# Fitting a minibinder to an Aeropyrum peroxiredoxin

Our target was a peroxiredoxin, a peroxide-reducing enzyme, from Aeropyrum. The site centered on a largely hydrophobic stretch of strand and loop.

Here is the target sequence: MLKPGDKLPPISGQSLNGSYIRLNAEHLPPGGAVIVIASSESKLKPFEKLLDEFNKLKSTVLAILPRKPPARKRQAKHGRLTVVYDPGLDYLARIGLARRAFFSILRVNDAVIIVDNSLKIKAIIRGSRFEALALAALEALRKNLEES

And here is the starting binder, a helical protein of 93 residues: QNQDDVLDSFKSPAKAERFYSRKFEEAENPDSSDPDARQIRALARAPDEDLRALLEEFMGDLANAGVAPAVIDFSRRFLTEKFAELRARLRAQ

The predicted pose of the binder on its target:
């Protein structure tokens, strides 16, 4: 469905406190963004570890998760990444990264999307091994910035 | 479509049991176009390792959707038994 060259729809969802979030191209830094789609928050750790490397490329890392953490954990996870929650899976389904699993439960397809500062998709990287995804995302971002 | 409506069926073991039972009853009708019924019929014919892997995957999906562990534990046991019953009936035919 989505492919390199397509425009990603403005990112929409909720903040941790439930406020509406909508992120358009004007919200992106010059190097664009690395958009991490993950089924759980623990999968974000490799991206947190490499955050300084992404920032050096004048880019941001933004995560989209299906569920907010339980209230008892929310304070501990407000650190380093911008996180957008999509609890109804409306956005993720719209972009083809949530699909129907057994008994109509929607499954989130883990992926990383590299976009430039106009939300134009430069790469889509799928996989379940998030340490490898984070390194592949960094390399893909470097290549895209070298070509521009 | 609305995951909140879907997830209402998984708020308790009793609700989950009613939901699963209805879907297995629907699966006995080969003309049913219900997507869940079709999946049940397909899984009933799958190799044992594929069924087991898909059930484990589904338990993970329930967990990621915020379903309580007690409901997940019930679902694992109940679905394991329901598929065993369905497979036995299909082999007897």

At the outset, the binder's helices gathered around the target's Phe102, Phe103 and Ile105, while acidic side chains paired with its Arg107. All structures and binding outcomes here were computed, and none was tested experimentally. A script made each variant by swapping residues in the best design so far, which I'll call the template.

## 1. S21R+I40L+E49P

In the starting binder, Ile40 rested against target Phe102 and Phe103, while Ser21 and Glu49 had no lasting contact. The binder with S21R+I40L+E49P was predicted to roughly match the template, which stayed in place. Its pose was uncertain, so I can't say whether leucine preserved the packing.

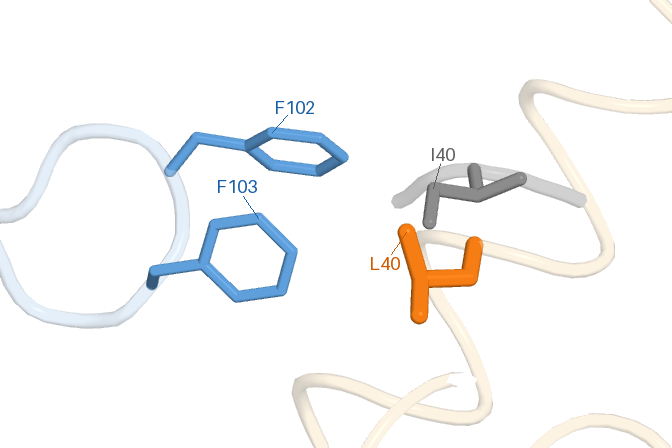
I40L beside target Phe102 and Phe103, with the old side chain gray, the new one orange and target residues blue. Only one of the repeated predictions is pictured each time, with dashes for its possible hydrogen bonds; the text counts only contacts that most of the models share.

## 2. Q3L+D61S+A63S

The binder's Gln3 hydrogen-bonded to the backbone of target Ser104 and Leu106, its Asp61 paired with target Arg107, and its Ala63 had no steady partner. Our model estimated that Q3L+D61S+A63S diminished binding. No reliable pose emerged, although giving up those polar interactions was a plausible cost.

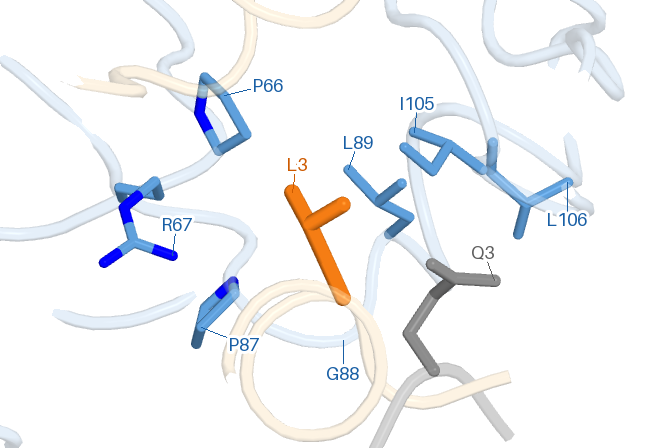
Q3L among target residues including Arg67, Ile105 and Leu106.

## 3. Q3I

Here binder Gln3, which also leaned on target Ile105 and Leu106, changed alone. Following Q3I, the target was expected to be bound worse than by the template. The binder could not be placed with confidence, but isoleucine's side chain cannot form hydrogen bonds, so lost polarity may have mattered.

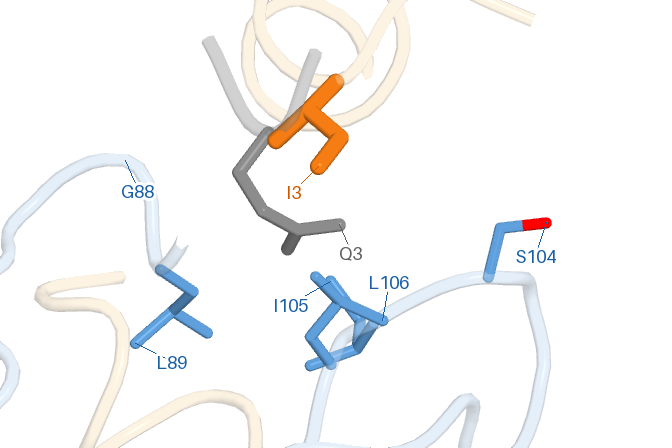
Q3I laid onto the earlier pose, near target Ser104, Ile105 and Leu106.

## 4. Q3H+Y20M+D61Q

This variant changed binder Gln3 and Asp61 again, along with Tyr20, which touched target Phe103. For Q3H+Y20M+D61Q, binding was predicted to be weaker than the template's. Hydrogen bonding, aromatic packing and charge were all at stake, and the unsettled pose singled out none of them.

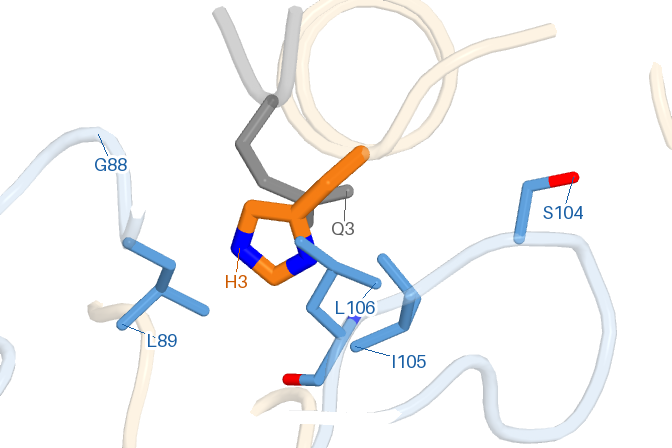
Q3H overlaid on the earlier pose, with target Ser104, Ile105 and Leu106.

## 5. D61Y+L79W

Large aromatics replaced binder Asp61, the partner of target Arg107, and binder Leu79, which touched target Phe103. Benchmarked against the template, D61Y+L79W ranked lower for predicted binding. I had no dependable pose to inspect, so a lost salt bridge and crowding remained guesses.

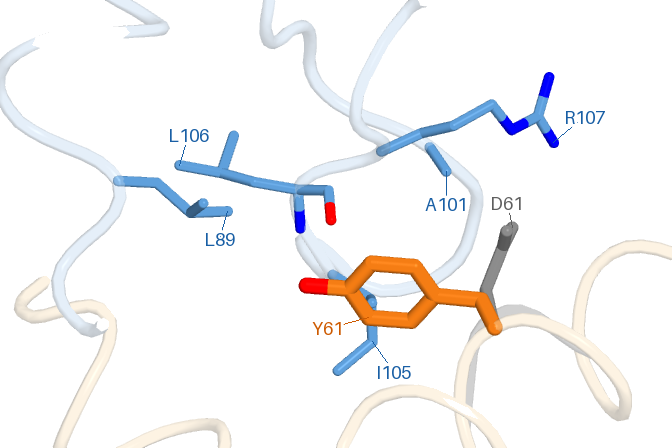
D61Y placed on the earlier pose, near target Ala101, Ile105 and Arg107.

## 6. F19M

Binder Phe19, in the second helix, lay against target Phe103. Predicted affinity for the F19M variant went up, and it became the template. Methionine kept that contact, and binder Pro35 now reached target Arg100. A flexible side chain may have helped this particular interface settle.

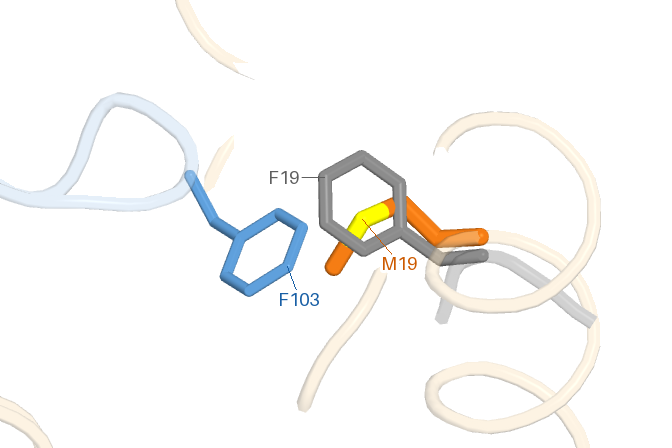
F19M next to target Phe103.

## 7. P35L+F58W

Binder Pro35 touched target Arg100, while binder Phe58 spanned target Phe102, Phe103 and Ile105. The binder with P35L+F58W was predicted to underperform the template. Leucine lost the Arg100 contact, tryptophan missed Ile105, and binder Gln3 lost its bonds to the target backbone. The larger ring perhaps disturbed the fit more than new salt bridges to target Arg99 could repay, though either swap could have been responsible.

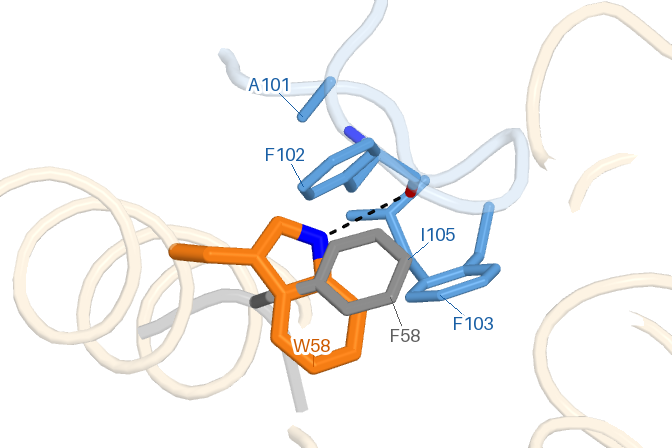
F58W with target Ala101, Phe102, Phe103 and Ile105.

## 8. K23F

Binder Lys23 was another second-helix neighbor of target Phe103. Our model estimated that K23F sharply diminished binding. There was no trustworthy pose, but a rigid ring may not have fitted where lysine's slender chain could pack and still turn its charge toward water.

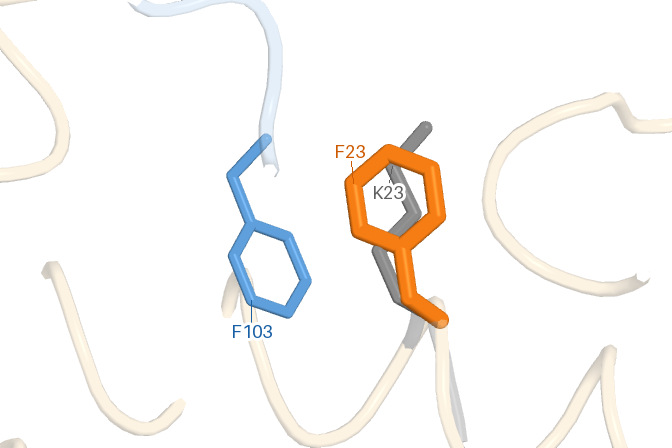
K23F superimposed on the earlier pose, beside target Phe103.

## 9. Q3E+N64Y

Binder Gln3 held the backbone of target Ser104 and Leu106, and the backbone of binder Asn64 bonded to target Arg67. Following Q3E+N64Y, the target was expected to be bound better than by the template, so both swaps were carried forward.

The pose shifted, leaving binder Glu3 just grazing target Arg67. The new tyrosine lay against target Arg107 and Val108 and hydrogen-bonded to Asp110 and the Val108 backbone, while binder Glu57 and Asp61 gained salt bridges to target Arg99. These additions plausibly outweighed the lost contacts, though the swaps weren't separated.

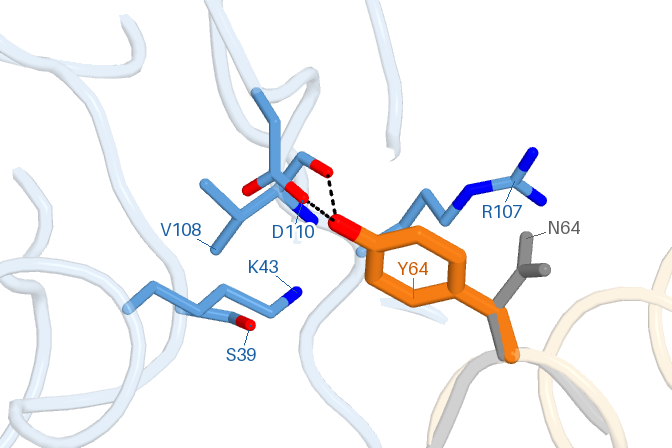
N64Y near target Arg107, Val108 and Asp110, with the old binder laid onto the new pose.

## 10. N2S+L54F

Binder Asn2 only brushed target Arg67, Lys68 and Pro70, and binder Leu54 met target Phe102. For N2S+L54F, modeled binding was weaker than the template's. Serine found no steady partner. Phenylalanine kept the Phe102 contact, but binder Ile40 and Leu43 parted from target Phe103 and Phe102, respectively, suggesting that the pair loosened nearby packing.

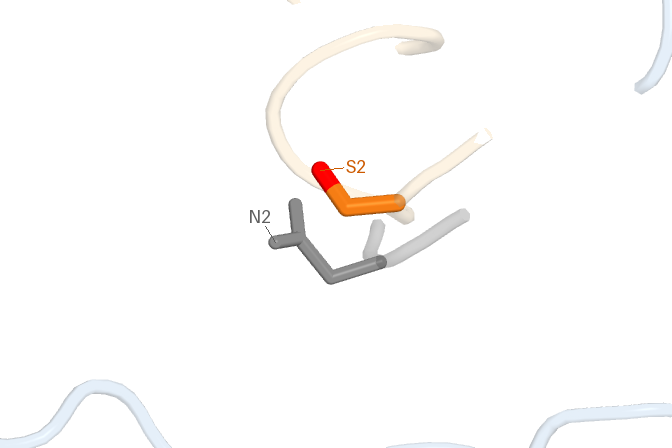
N2S, with the old binder on the new pose and no target residue close enough to draw.

## 11. L43V+E57D+D61S

Binder Leu43 touched target Phe102, binder Glu57 paired with target Arg99, and binder Asp61 bridged target Arg99 and Arg107. Against the template, L43V+E57D+D61S ranked lower for computed binding. Valine still reached Phe102 and the new aspartate paired with both arginines, but serine offered only a hydrogen bond to Arg107. Reduced reach and charge may both have hurt.

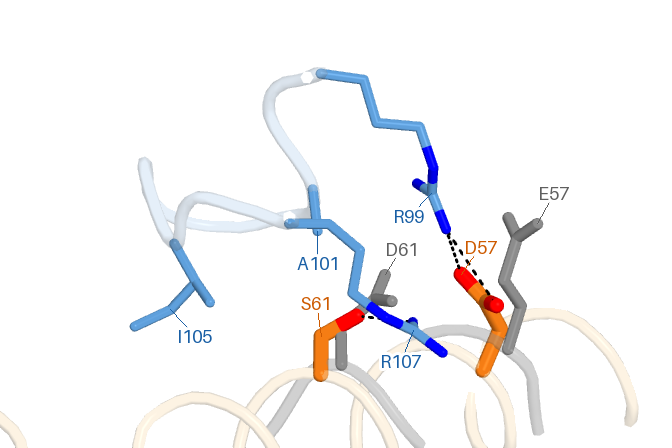
E57D+D61S with target Arg99, Ala101, Ile105 and Arg107.

## 12. F10L+P30R+Y64N

Binder Phe10 touched target Ile105, binder Pro30 sat in a loop without steady contact, and binder Tyr64 engaged target Arg107, Val108 and Asp110. Predicted affinity for F10L+P30R+Y64N went up, making it the template.

Neither Leu10 nor Arg30 of the binder held onto the target, but the pose moved again. The restored Asn64 hydrogen-bonded to target Ser39 and Lys43, binder Glu3 to the target's Leu106 backbone, and the binder's Gln1 backbone to target Ser104. That rearrangement may explain the gain, which I can't assign to one swap.

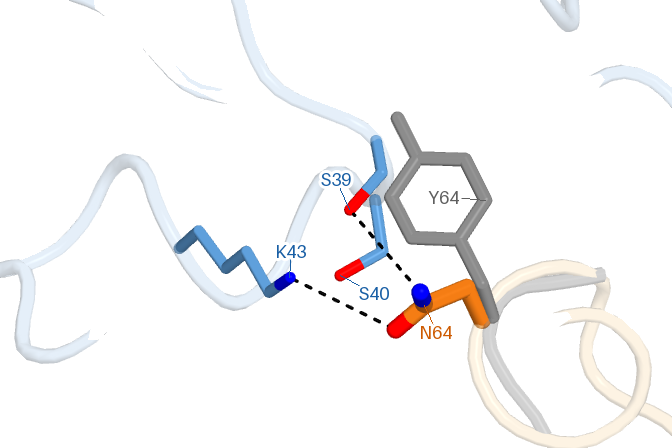
Y64N near target Ser39, Ser40 and Lys43, with the old binder on the new pose.

## 13. D36P

Binder Asp36, in the third helix, sat against target Phe103. The binder with D36P was predicted to bind about as well as the template and wasn't kept. Proline preserved the contact, suggesting that the charge was dispensable at this stage.

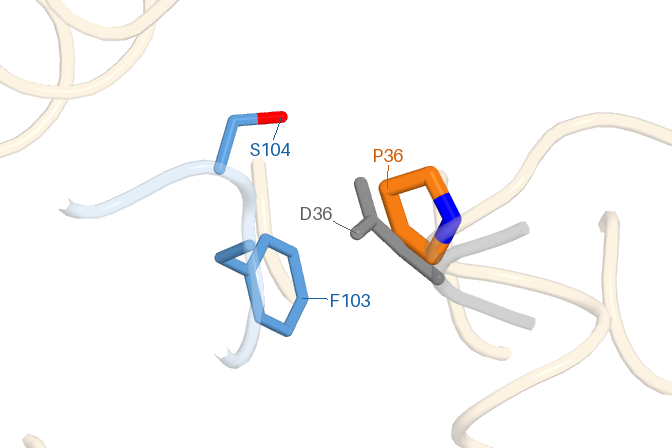
D36P beside target Phe103 and Ser104.

## 14. M19F+L54F

Binder Met19 and Leu54 touched target Phe103 and Phe102, respectively. Our model estimated that M19F+L54F boosted binding, and this became the template. Both rings kept those partners, while binder Phe83 lost touch with Phe102. Fuller aromatic packing may have helped, although L54F had earlier belonged to a losing pair, so context seemed to matter.

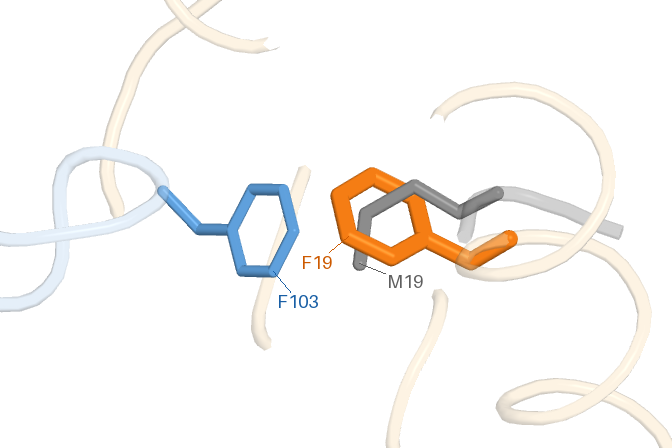
M19F against target Phe103.

## 15. Q1M+L62F

Binder Gln1 hydrogen-bonded to target Ser104, and binder Leu62 rested on target Ile105. Following Q1M+L62F, the target was expected to be bound far worse than by the template. Methionine bonded to Ser104 through its backbone instead, and phenylalanine still met Ile105, but binder Ile40 and Leu43 each lost packing. Extra bulk at position 62 possibly displaced them, though that swap wasn't isolated.

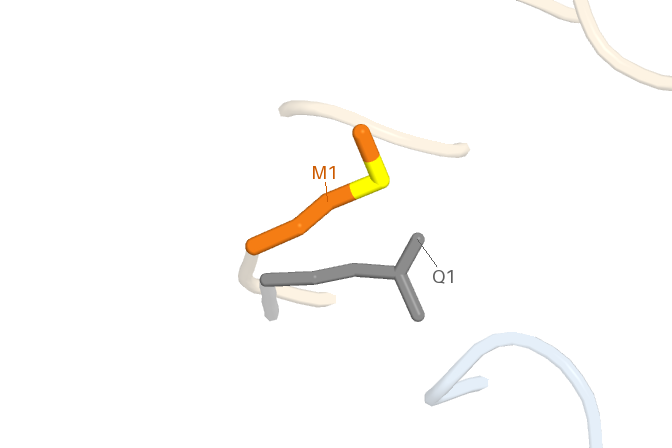
Q1M, with the old binder on the new pose and no target residue within drawing range.

## 16. Y20G+Q39V+F58W

Binder Tyr20 touched target Phe103, binder Gln39 touched target Phe102, and binder Phe58 met both. For Y20G+Q39V+F58W, expected binding was far weaker than the template's. Valine and tryptophan kept their predecessors' partners, but glycine had none, and binder Glu57 traded target Arg107 for Arg99. Glycine could have left a cavity and weakened its helix, with the other swaps perhaps adding strain.

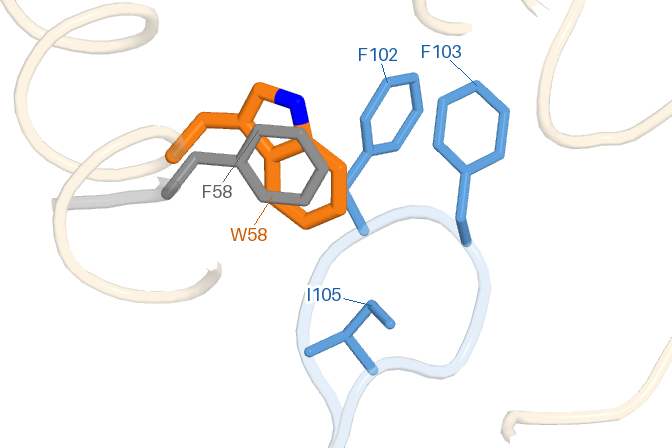
F58W among target Phe102, Phe103 and Ile105.

## 17. F19M

Binder Phe19, still against target Phe103, again became methionine, now with Phe54 present in the binder. Benchmarked against the template, F19M ranked about equally for predicted binding, so phenylalanine stayed. Methionine retained the contact. Its earlier advantage apparently depended on context, and this tie pointed to L54F as the useful half of M19F+L54F.

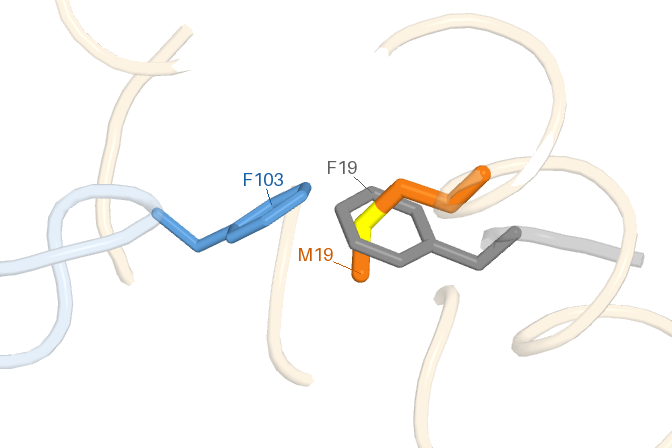
F19M alongside target Phe103.

## 18. F54A

Binder Phe54, in the fourth helix, pressed against target Phe102. Predicted affinity for the F54A variant went down. Alanine made no lasting contact, and hydrogen bonds to target Ser104 and Ser39 disappeared elsewhere. A methyl group was probably too small to support the packing around Phe102.

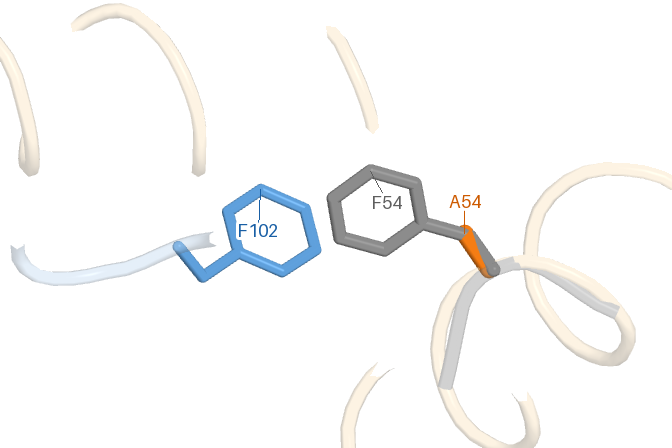
F54A near target Phe102, with the old binder laid onto the new pose.

## What this target wants from a binder

The best design was variant 14, whose net changes were Q3E+F10L+P30R+L54F. It ranked far above the start for predicted binding, with a confidently modeled interface.

Here is its sequence: QNEDDVLDSLKSPAKAERFYSRKFEEAENRDSSDPDARQIRALARAPDEDLRAFLEEFMGDLANAGVAPAVIDFSRRFLTEKFAELRARLRAQ

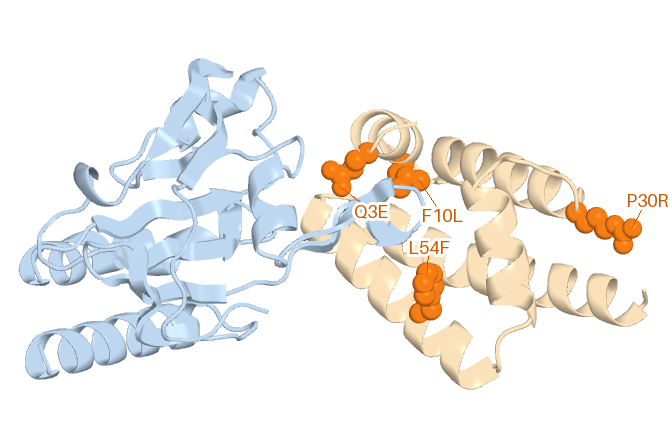
The final complex, with the target pale blue, the binder pale orange and side chains that differ from the start as orange spheres.

The predictions favored a snug, mostly hydrophobic cradle around the target's Phe102, Phe103 and Ile105, with binder Phe58 spanning them. Binder Gln39, Ile40, Leu43 and Phe54 enclosed target Phe102, and position 54 did best in the final setting with a large ring. Target Phe103 was lined by binder Tyr20, Lys23, Asp36 and either phenylalanine or methionine at 19. Target Ile105 met the binder's aliphatic Val6, Leu7 and Leu62.

Around that core, the favored design was polar. Binder Glu57 and Asp61 paired with target Arg107, binder Glu3 engaged target Arg67 and the Leu106 backbone, and the amides of binder Gln1 and Asn64 supplied hydrogen bonds.

As for what to avoid, the predictions argued most directly against isoleucine at binder position 3, phenylalanine at 23 and alanine at 54. Less certainly, since those swaps came in groups, they disfavored removing the acid at 61, stripping the ring from 20, or enlarging the side chains at 58, 62 and 79.